Nanobody substitutions against ribose-5-phosphate isomerase

The target is ribose-5-phosphate isomerase from a Clostridiales bacterium: MIILAYDHGAYKMFQKIKKYLSAQGIEYKEFASKEYDALDNFSSFAKSANTEVLKGNIGIYGCRSGLGMSMASNRKKGIRGALCINPRFAQMSRKHNDANVCILPCDYICFCRAKRIINKFLKTEFLGGKYQKRVDELDDIN

The starting nanobody, numbered sequentially like the target, is: QVQLVESGGGLVQAEGSLRLSCLVSGDITVLLPLGWYRQAPGKQREFVARINIFGETEYADSVRGRFTISKDNSKKTLYLQMGSLQPEDTAVYYCRLRNNFEYWGQGTQVTVSS

Predicted structure:
């Protein structure tokens, strides 16, 4: 199951993403307002979605720039959220950093790019080895 | 608590077939990516096959054309259909799930007699 978290700024993008995931036969659980809500709060969605990611799921989050969602999601120990502006960011976030959340800057990418980012993120495996030690140290910072 | 339980191993004659199953249980709803690994006595654990969230498959060269990996998301089960088995396929076969965390099953023994 893919965990989705998005605010009003990513609403239109994530309607398209949900249709794409369903067409691929991929189950998802979303944390967002049930309908467009210009006053919603990305922090509360990130908090709820992080709980599900930490159960062993993969997250795809979004807001307008992705910056707020990135900051909010990464406040939680064990979350490795990667703001991905293109497929190469998604690939590297997985290969080197074992990212478990892909964060989309929805005002700065079209759906075709978002789809390529998501595909790359979901297909790319973590390299392990020396990168595992680097990832383990992230949780020791606090 | 996520658990992986392999089954379907056993003793089979060379050129025979077996079907391994891996049941994924626990509080997790994403089964991908999933894979099979094996370890023969005195050897390192080696990759056999994997399937990603889009259903795309990858095989080790030693089993390509003889083994088929598949999954059933509704049953939370990964399969390995093994055909044309040879004595060198004798090993403990392990199921692996790697999402946010890495999970391994306890293994199931496959023994191929000549």
């Amino acid at each position: 199951m893919i965990i989705l978290a998005y605010d009003h700024g990513a609403y239109k993008m994530f309607q398209k993403i949900k249709k794409y995931l369903s067409a691929q036969g991929i189950e998802y659980k979303e944390f967002a307002s049930k309908e467009y809500d210009a006053l919603d709060n990305f922090s509360s969605f990130a908090k709820s979605a992080n709980t599900e990611v930490l159960k062993g799921n993969i997250g795809i989050y979004g807001c307008r720039s992705g910056l707020g969602m990135s900051m909010a999601s990464n406040r939680k120990k064990g979350i490795r959220g990667a703001l991905c502006i293109n497929p190469r960011f998604a690939q590297m976030s997985r290969k080197h950093n074992d990212a478990n959340v892909c964060i989309l800057p929805c005002d700065y990418i079209c759906f075709c790019r978002a789809k390529r980012i998501i595909n790359k993120f979901l297909k790319t495996e973590f390299l392990g080895g020396k990168y595992q030690k680097r990832v383990d140290e992230l949780d020791d910072i606090n | 608590q996520v658990q992986l339980v392999e089954s379907g191993g056993g003793l089979v004659q060379a050129e025979g077939s077996l079907r391994l199953s891996c049941l994924v249980s626990g509080d997790i709803t994403v089964l991908l990516p999933l894979g099979w690994y094996r370890q023969a006595p005195g050897k390192q654990r080696e990759f056999v096959a994997r399937i990603n969230i889009f259903g795309e498959t990858e095989y080790a060269d030693s089993v390509r054309g003889r083994f088929t990996i598949s999954k059933d998301n509704s049953k939370k089960t990964l399969y390995l259909q093994m055909g044309s088995l040879q004595p060198e396929d004798t090993a403990v076969y392990y199921c692996r799930l790697r999402n946010n965390f890495e999970y391994w099953g306890q293994g199931t023994q496959v023994t191929v007699s000549s």

Every structure and binding outcome here comes from computation, not measurement.

Problem: Binder T29 in CDR1 forms a backbone hydrogen bond with target M1, F54 in CDR2 lies against target Q24, N119, L122 and K123, and F101 in CDR3 touches target G56. What do T29V, F54L and F101Y do together?

Solution: Predicted affinity is lower. Binder L54 keeps only target N119, V29 loses the hydrogen bond, and Y101 finds no steady partner. Any of these losses could contribute.

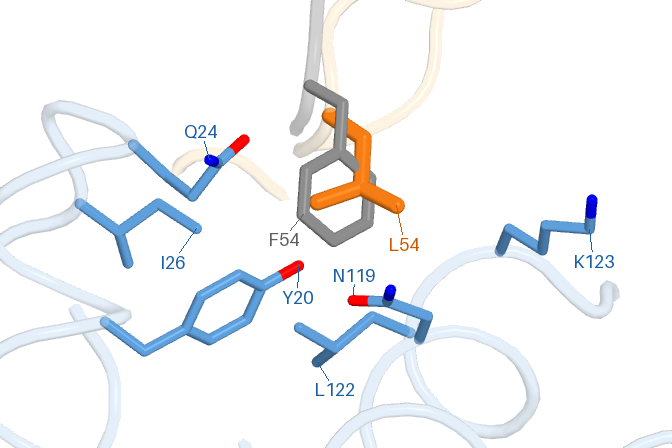
F54L beside target Q24, N119, L122 and K123, with the old side chain gray, the new one orange and the target blue. In every panel, a dashed line is a polar contact in that particular model; a bond that most other predictions lack is treated as absent in the text.

Problem: What does F54L alone do, replacing the ring that meets target Q24, N119, L122 and K123?

Solution: It is expected to reduce affinity. The binder cannot be placed reliably, which suggests that the starting design depends on the ring's broad contact.

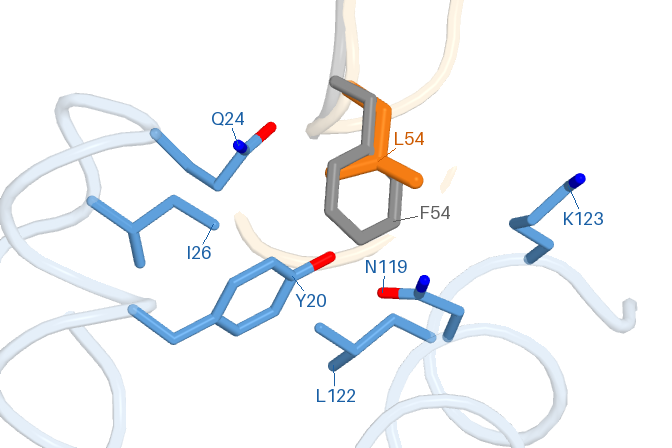
F54L near target Q24, N119, L122 and K123.

Problem: Binder T29 touches target M1, F54 covers the patch around target L122, and R96 in CDR3 grazes target E125. What follows from T29F, F54W and R96N?

Solution: The predicted effect is strongly negative. The pose is too uncertain to interpret, and no one substitution can be blamed.

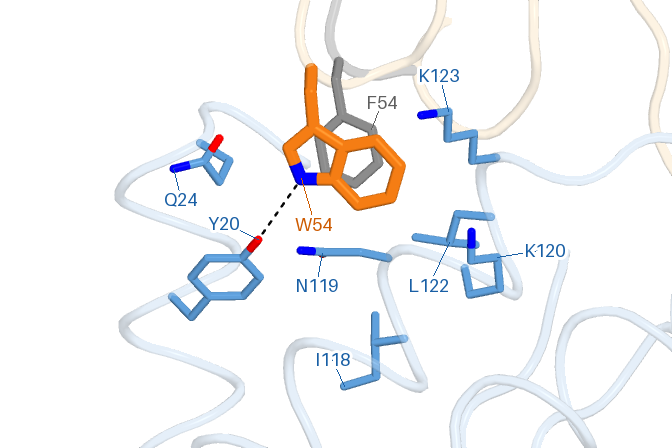
F54W near target Q24, N119, L122 and K123.

Problem: Binder I28 in CDR1 rests against target G56. How does I28A fare?

Solution: It is predicted to be neutral. Alanine only brushes target N57, so the isoleucine contact probably contributes little.

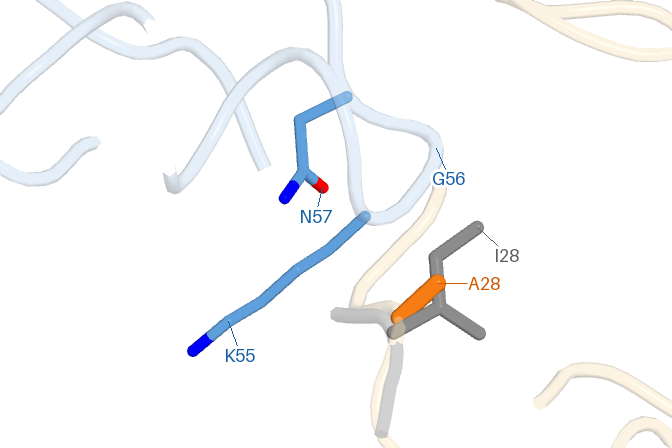
I28A near target K55, G56 and N57.

Problem: Binder N100 in CDR3 hydrogen-bonds to the backbone of target V53 and touches target G56 and N100. What does N100R do?

Solution: Predicted affinity is about the same. The arginine meets target D98 and forms a salt bridge with target D136, but sits near the positive target R80. Two salt bridges and a hydrogen bond disappear elsewhere, so gains and losses may cancel.

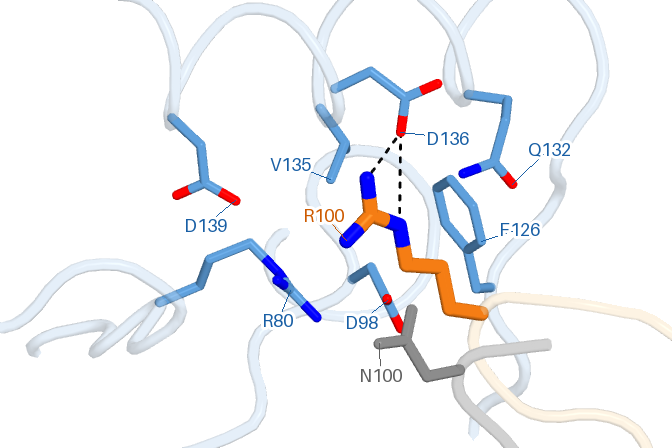
N100R near target R80, D98 and D136, with the old binder overlaid on the new pose.

Problem: Binder D27 in CDR1 has no lasting contact, F54 lies by target L122, and F101 touches target G56. What about D27A, F54L and F101L?

Solution: This design is expected to be a much weaker binder. No dependable pose emerges. The drop exceeds that of F54L alone, suggesting a further cost from one or both of the other substitutions.

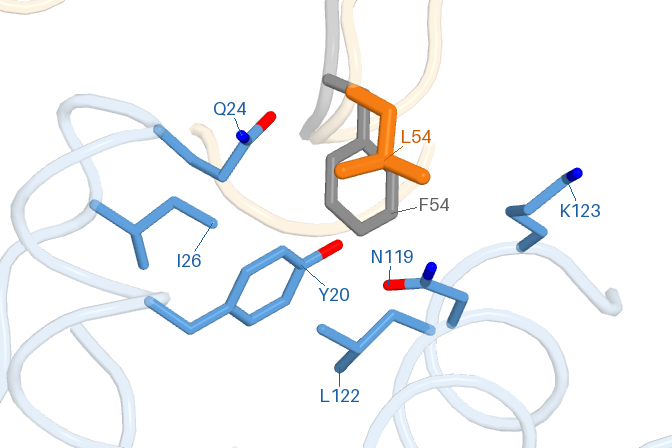
F54L beside target Q24, N119 and L122.

Problem: Binder F54 touches target K123 as well as Q24, N119 and L122. How does F54E change things?

Solution: Predicted affinity is far lower. The binder's placement is uncertain. Glutamate could in principle pair with the lysine, but a charge probably suits this partly nonpolar patch poorly.

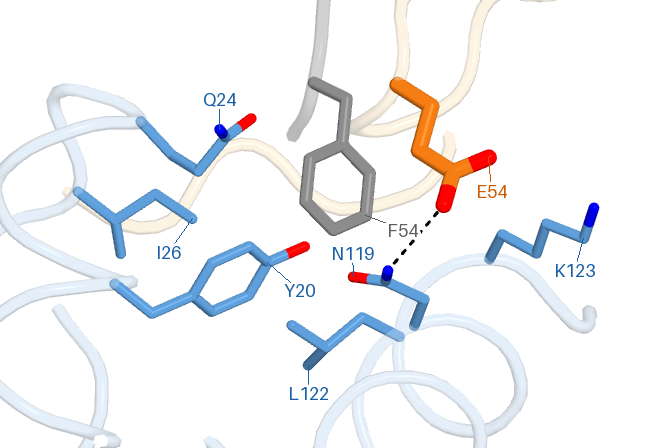
F54E near target I26, L122 and K123.

Problem: Binder R96 makes only glancing contact with target E125. What is the effect of R96P?

Solution: It is predicted to be deleterious. Proline has no steady contact, the pose shifts, and binder R98 and N99 lose their bonds to target D98 and G56. Proline restricts the backbone and may reshape CDR3.

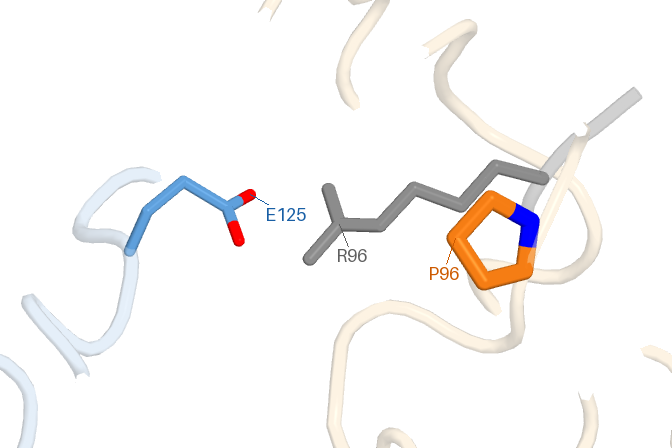
R96P near target E125.

Problem: Binder I28 touches target G56, F54 meets the patch around target L122, and R98 in CDR3 forms a salt bridge with target D98. What do I28V, F54I and R98D do?

Solution: They are expected to reduce affinity greatly. The pose is unresolved. Aspartate facing target D98 could be repelled, but that effect is not isolated. The starting design remains the running best.

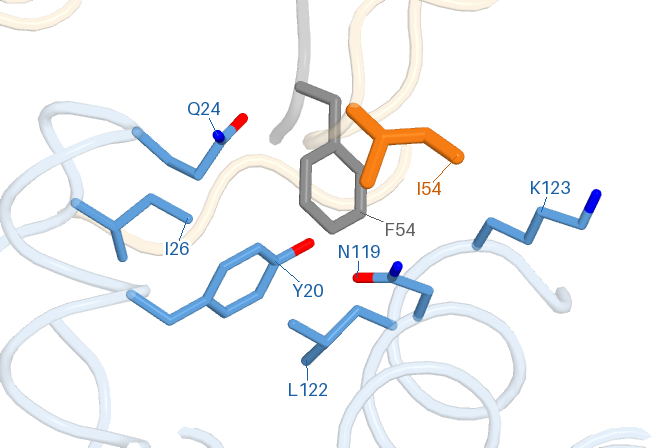
F54I near target Q24, N119, L122 and K123.

Problem: Binder P33 in CDR1 grazes target E125, F54 covers target Q24, N119, L122 and K123, and F101 touches target G56. What comes of P33H, F54L and F101Y?

Solution: Predicted affinity is far higher, and this becomes the running best. Binder H33 hydrogen-bonds to the backbone of target L122 and lies against target K123 and E125. Binder Y101 hydrogen-bonds to the backbone of target L54 and touches target L54, K55 and G56, while the binder's own L54 keeps target N119 and K123.

F54L and F101Y also appeared with T29V, where predicted affinity fell. That points to histidine, which offers hydrogen bonding that proline's side chain cannot, although P33H is not tested alone.

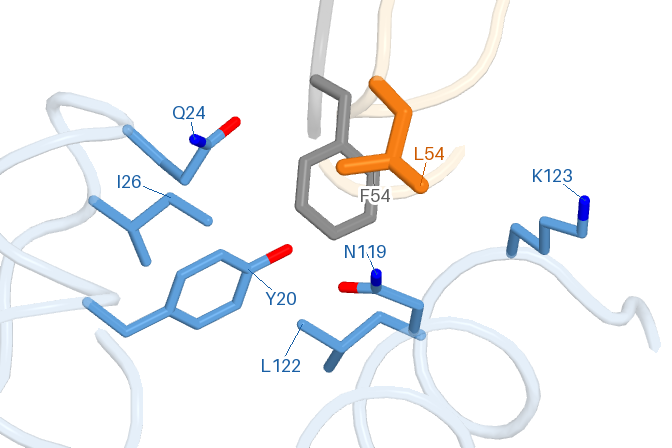
F54L beside target N119, L122 and K123.

Problem: In this running best, binder L32 in CDR1 nestles against target I58 and L122. What does L32E do?

Solution: It is predicted to be strongly deleterious. Glutamate keeps target I58 but loses L122. Burying a charge beside these hydrophobic side chains is the likely cost.

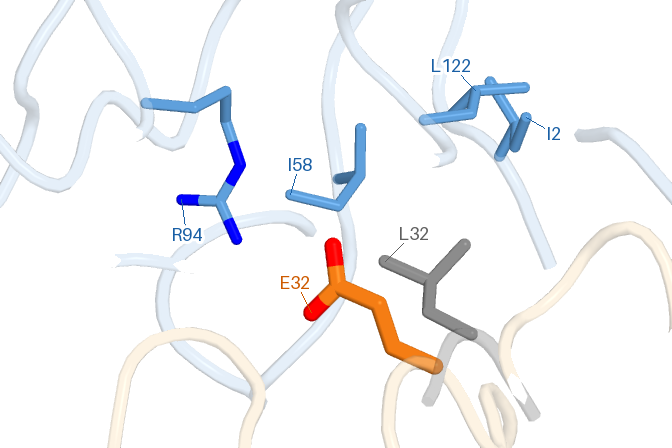
L32E near target I2, I58 and L122.

Problem: Binder T29 now touches and hydrogen-bonds to target E27. How does T29V fare?

Solution: It is expected to enhance affinity and joins the running best. Valine rests against target G56, and neighboring binder V30 gains backbone hydrogen bonds to target G56 and N57. Swapping the hydroxyl for a methyl group may let CDR1 settle along this target loop.

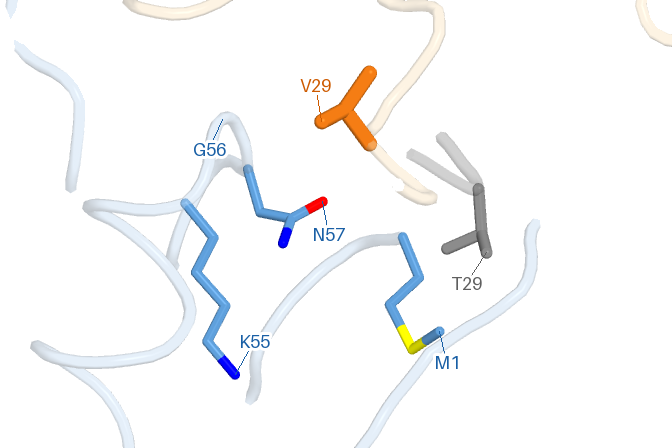
T29V near target G56 and N57, with the old binder overlaid on the new pose.

Problem: Binder V30 touches target M1, N57 and I58, binder L54 meets target N119 and K123, and binder Y101 lies against target L54 and G56. What follows from V30I, L54F and Y101K?

Solution: The predicted effect is negative. Binder I30 adds target I2 but loses the backbone bond to target G56, and F54 regains a broad contact. Binder K101 bonds to the backbone of target L54 but lacks the ring's packing. The losses may outweigh the added contacts, though their shares are unknown.

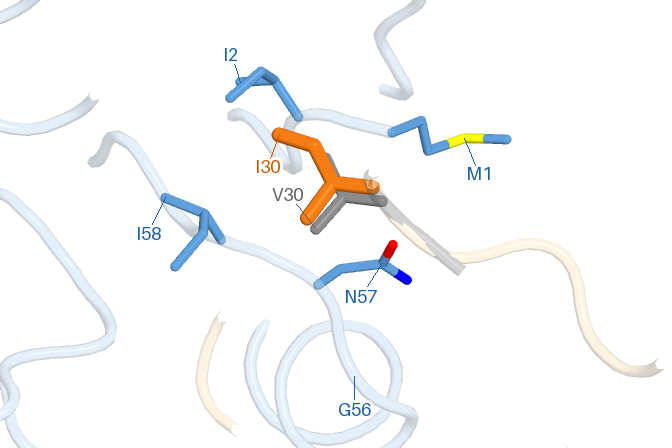
V30I near target M1, I2, G56, N57 and I58.

Problem: Binder V30 bonds through its backbone to target G56 and N57, I53 in CDR2 touches target I26 and L122, and R98 pairs with target D98. What about V30P, I53L and R98K?

Solution: A much weaker binder is expected. Binder L53 keeps the same partners, and K98 keeps the salt bridge but approaches the positive target R94. Binder P30 loses both backbone bonds and the contact with target I58. Proline's lack of an amide hydrogen is a plausible cause, though not an isolated one.

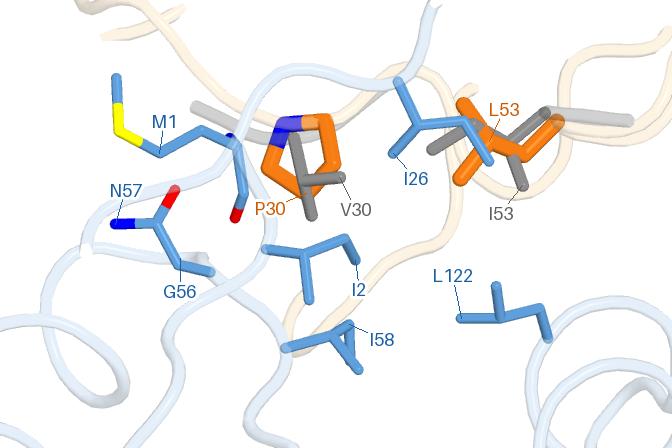
V30P and I53L near target I26, G56, N57, I58 and L122.

Problem: Binder V29 sits against target G56. What does V29F do?

Solution: Predicted affinity is much lower. The new residue touches target K55 and N57 and makes a backbone bond with target M1, but binder V30 loses target I58 and binder R50 no longer lies against target E125. The bulky ring probably displaces its neighbors.

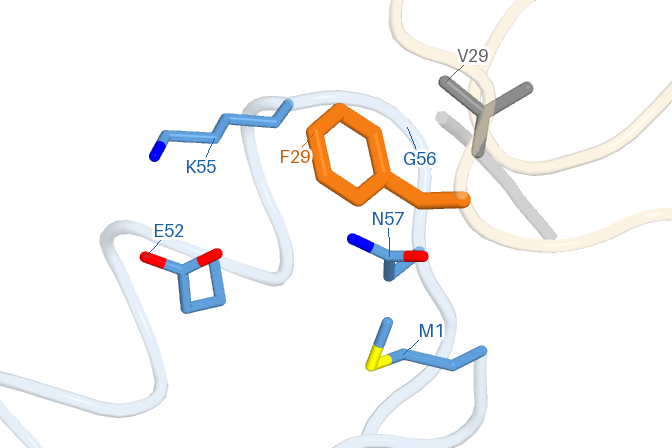
V29F near target M1, K55, G56 and N57.

Problem: Binder I28 now only skims target M1 and N57. What is the effect of I28L?

Solution: Predicted affinity is essentially unchanged, so the running best stands. Leucine brushes target N57, and binder L54 loses touch with target K123. As with alanine, the result suggests a peripheral position.

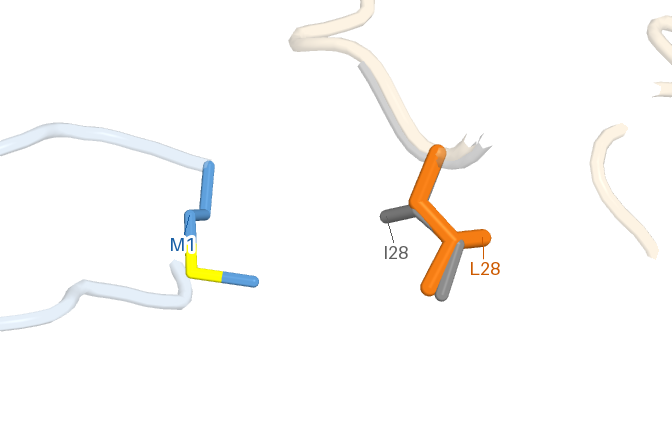
I28L near target M1.

The best design overall carries T29V, P33H, F54L and F101Y, with a confidently modelled interface and far higher predicted affinity than the start: QVQLVESGGGLVQAEGSLRLSCLVSGDIVVLLHLGWYRQAPGKQREFVARINILGETEYADSVRGRFTISKDNSKKTLYLQMGSLQPEDTAVYYCRLRNNYEYWGQGTQVTVSS

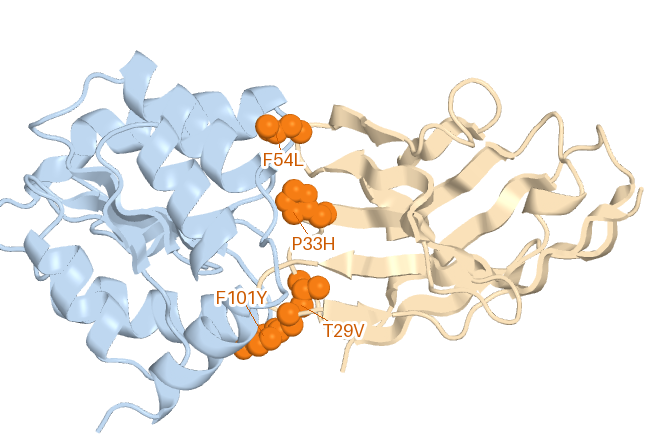
The final complex, with the target pale blue, the binder pale orange and the substituted side chains as orange spheres.

The predictions favor a binder that hydrogen-bonds to the target's exposed backbone. Binder H33 reaches target L122, while binder V30, N99, N100 and Y101 engage the target stretch from V53 to N57. Nonpolar binder V30, L32 and I53 cover target M1, I26, I58 and L122, and compact valine suits binder position 29. Binder position 54 favors phenylalanine in the starting design, but leucine serves alongside H33 and Y101. Charges complete the interface: binder R50 and R96 pair with target E125, binder E56 with target K123, and binder R98 with target D98.

The predictions disfavor glutamate at binder positions 32 and 54, a bulky ring at 29 and proline at 96. With less certainty, since these come in combined substitutions, they also argue against proline at 30, aspartate at 98 and removing the ring at 101.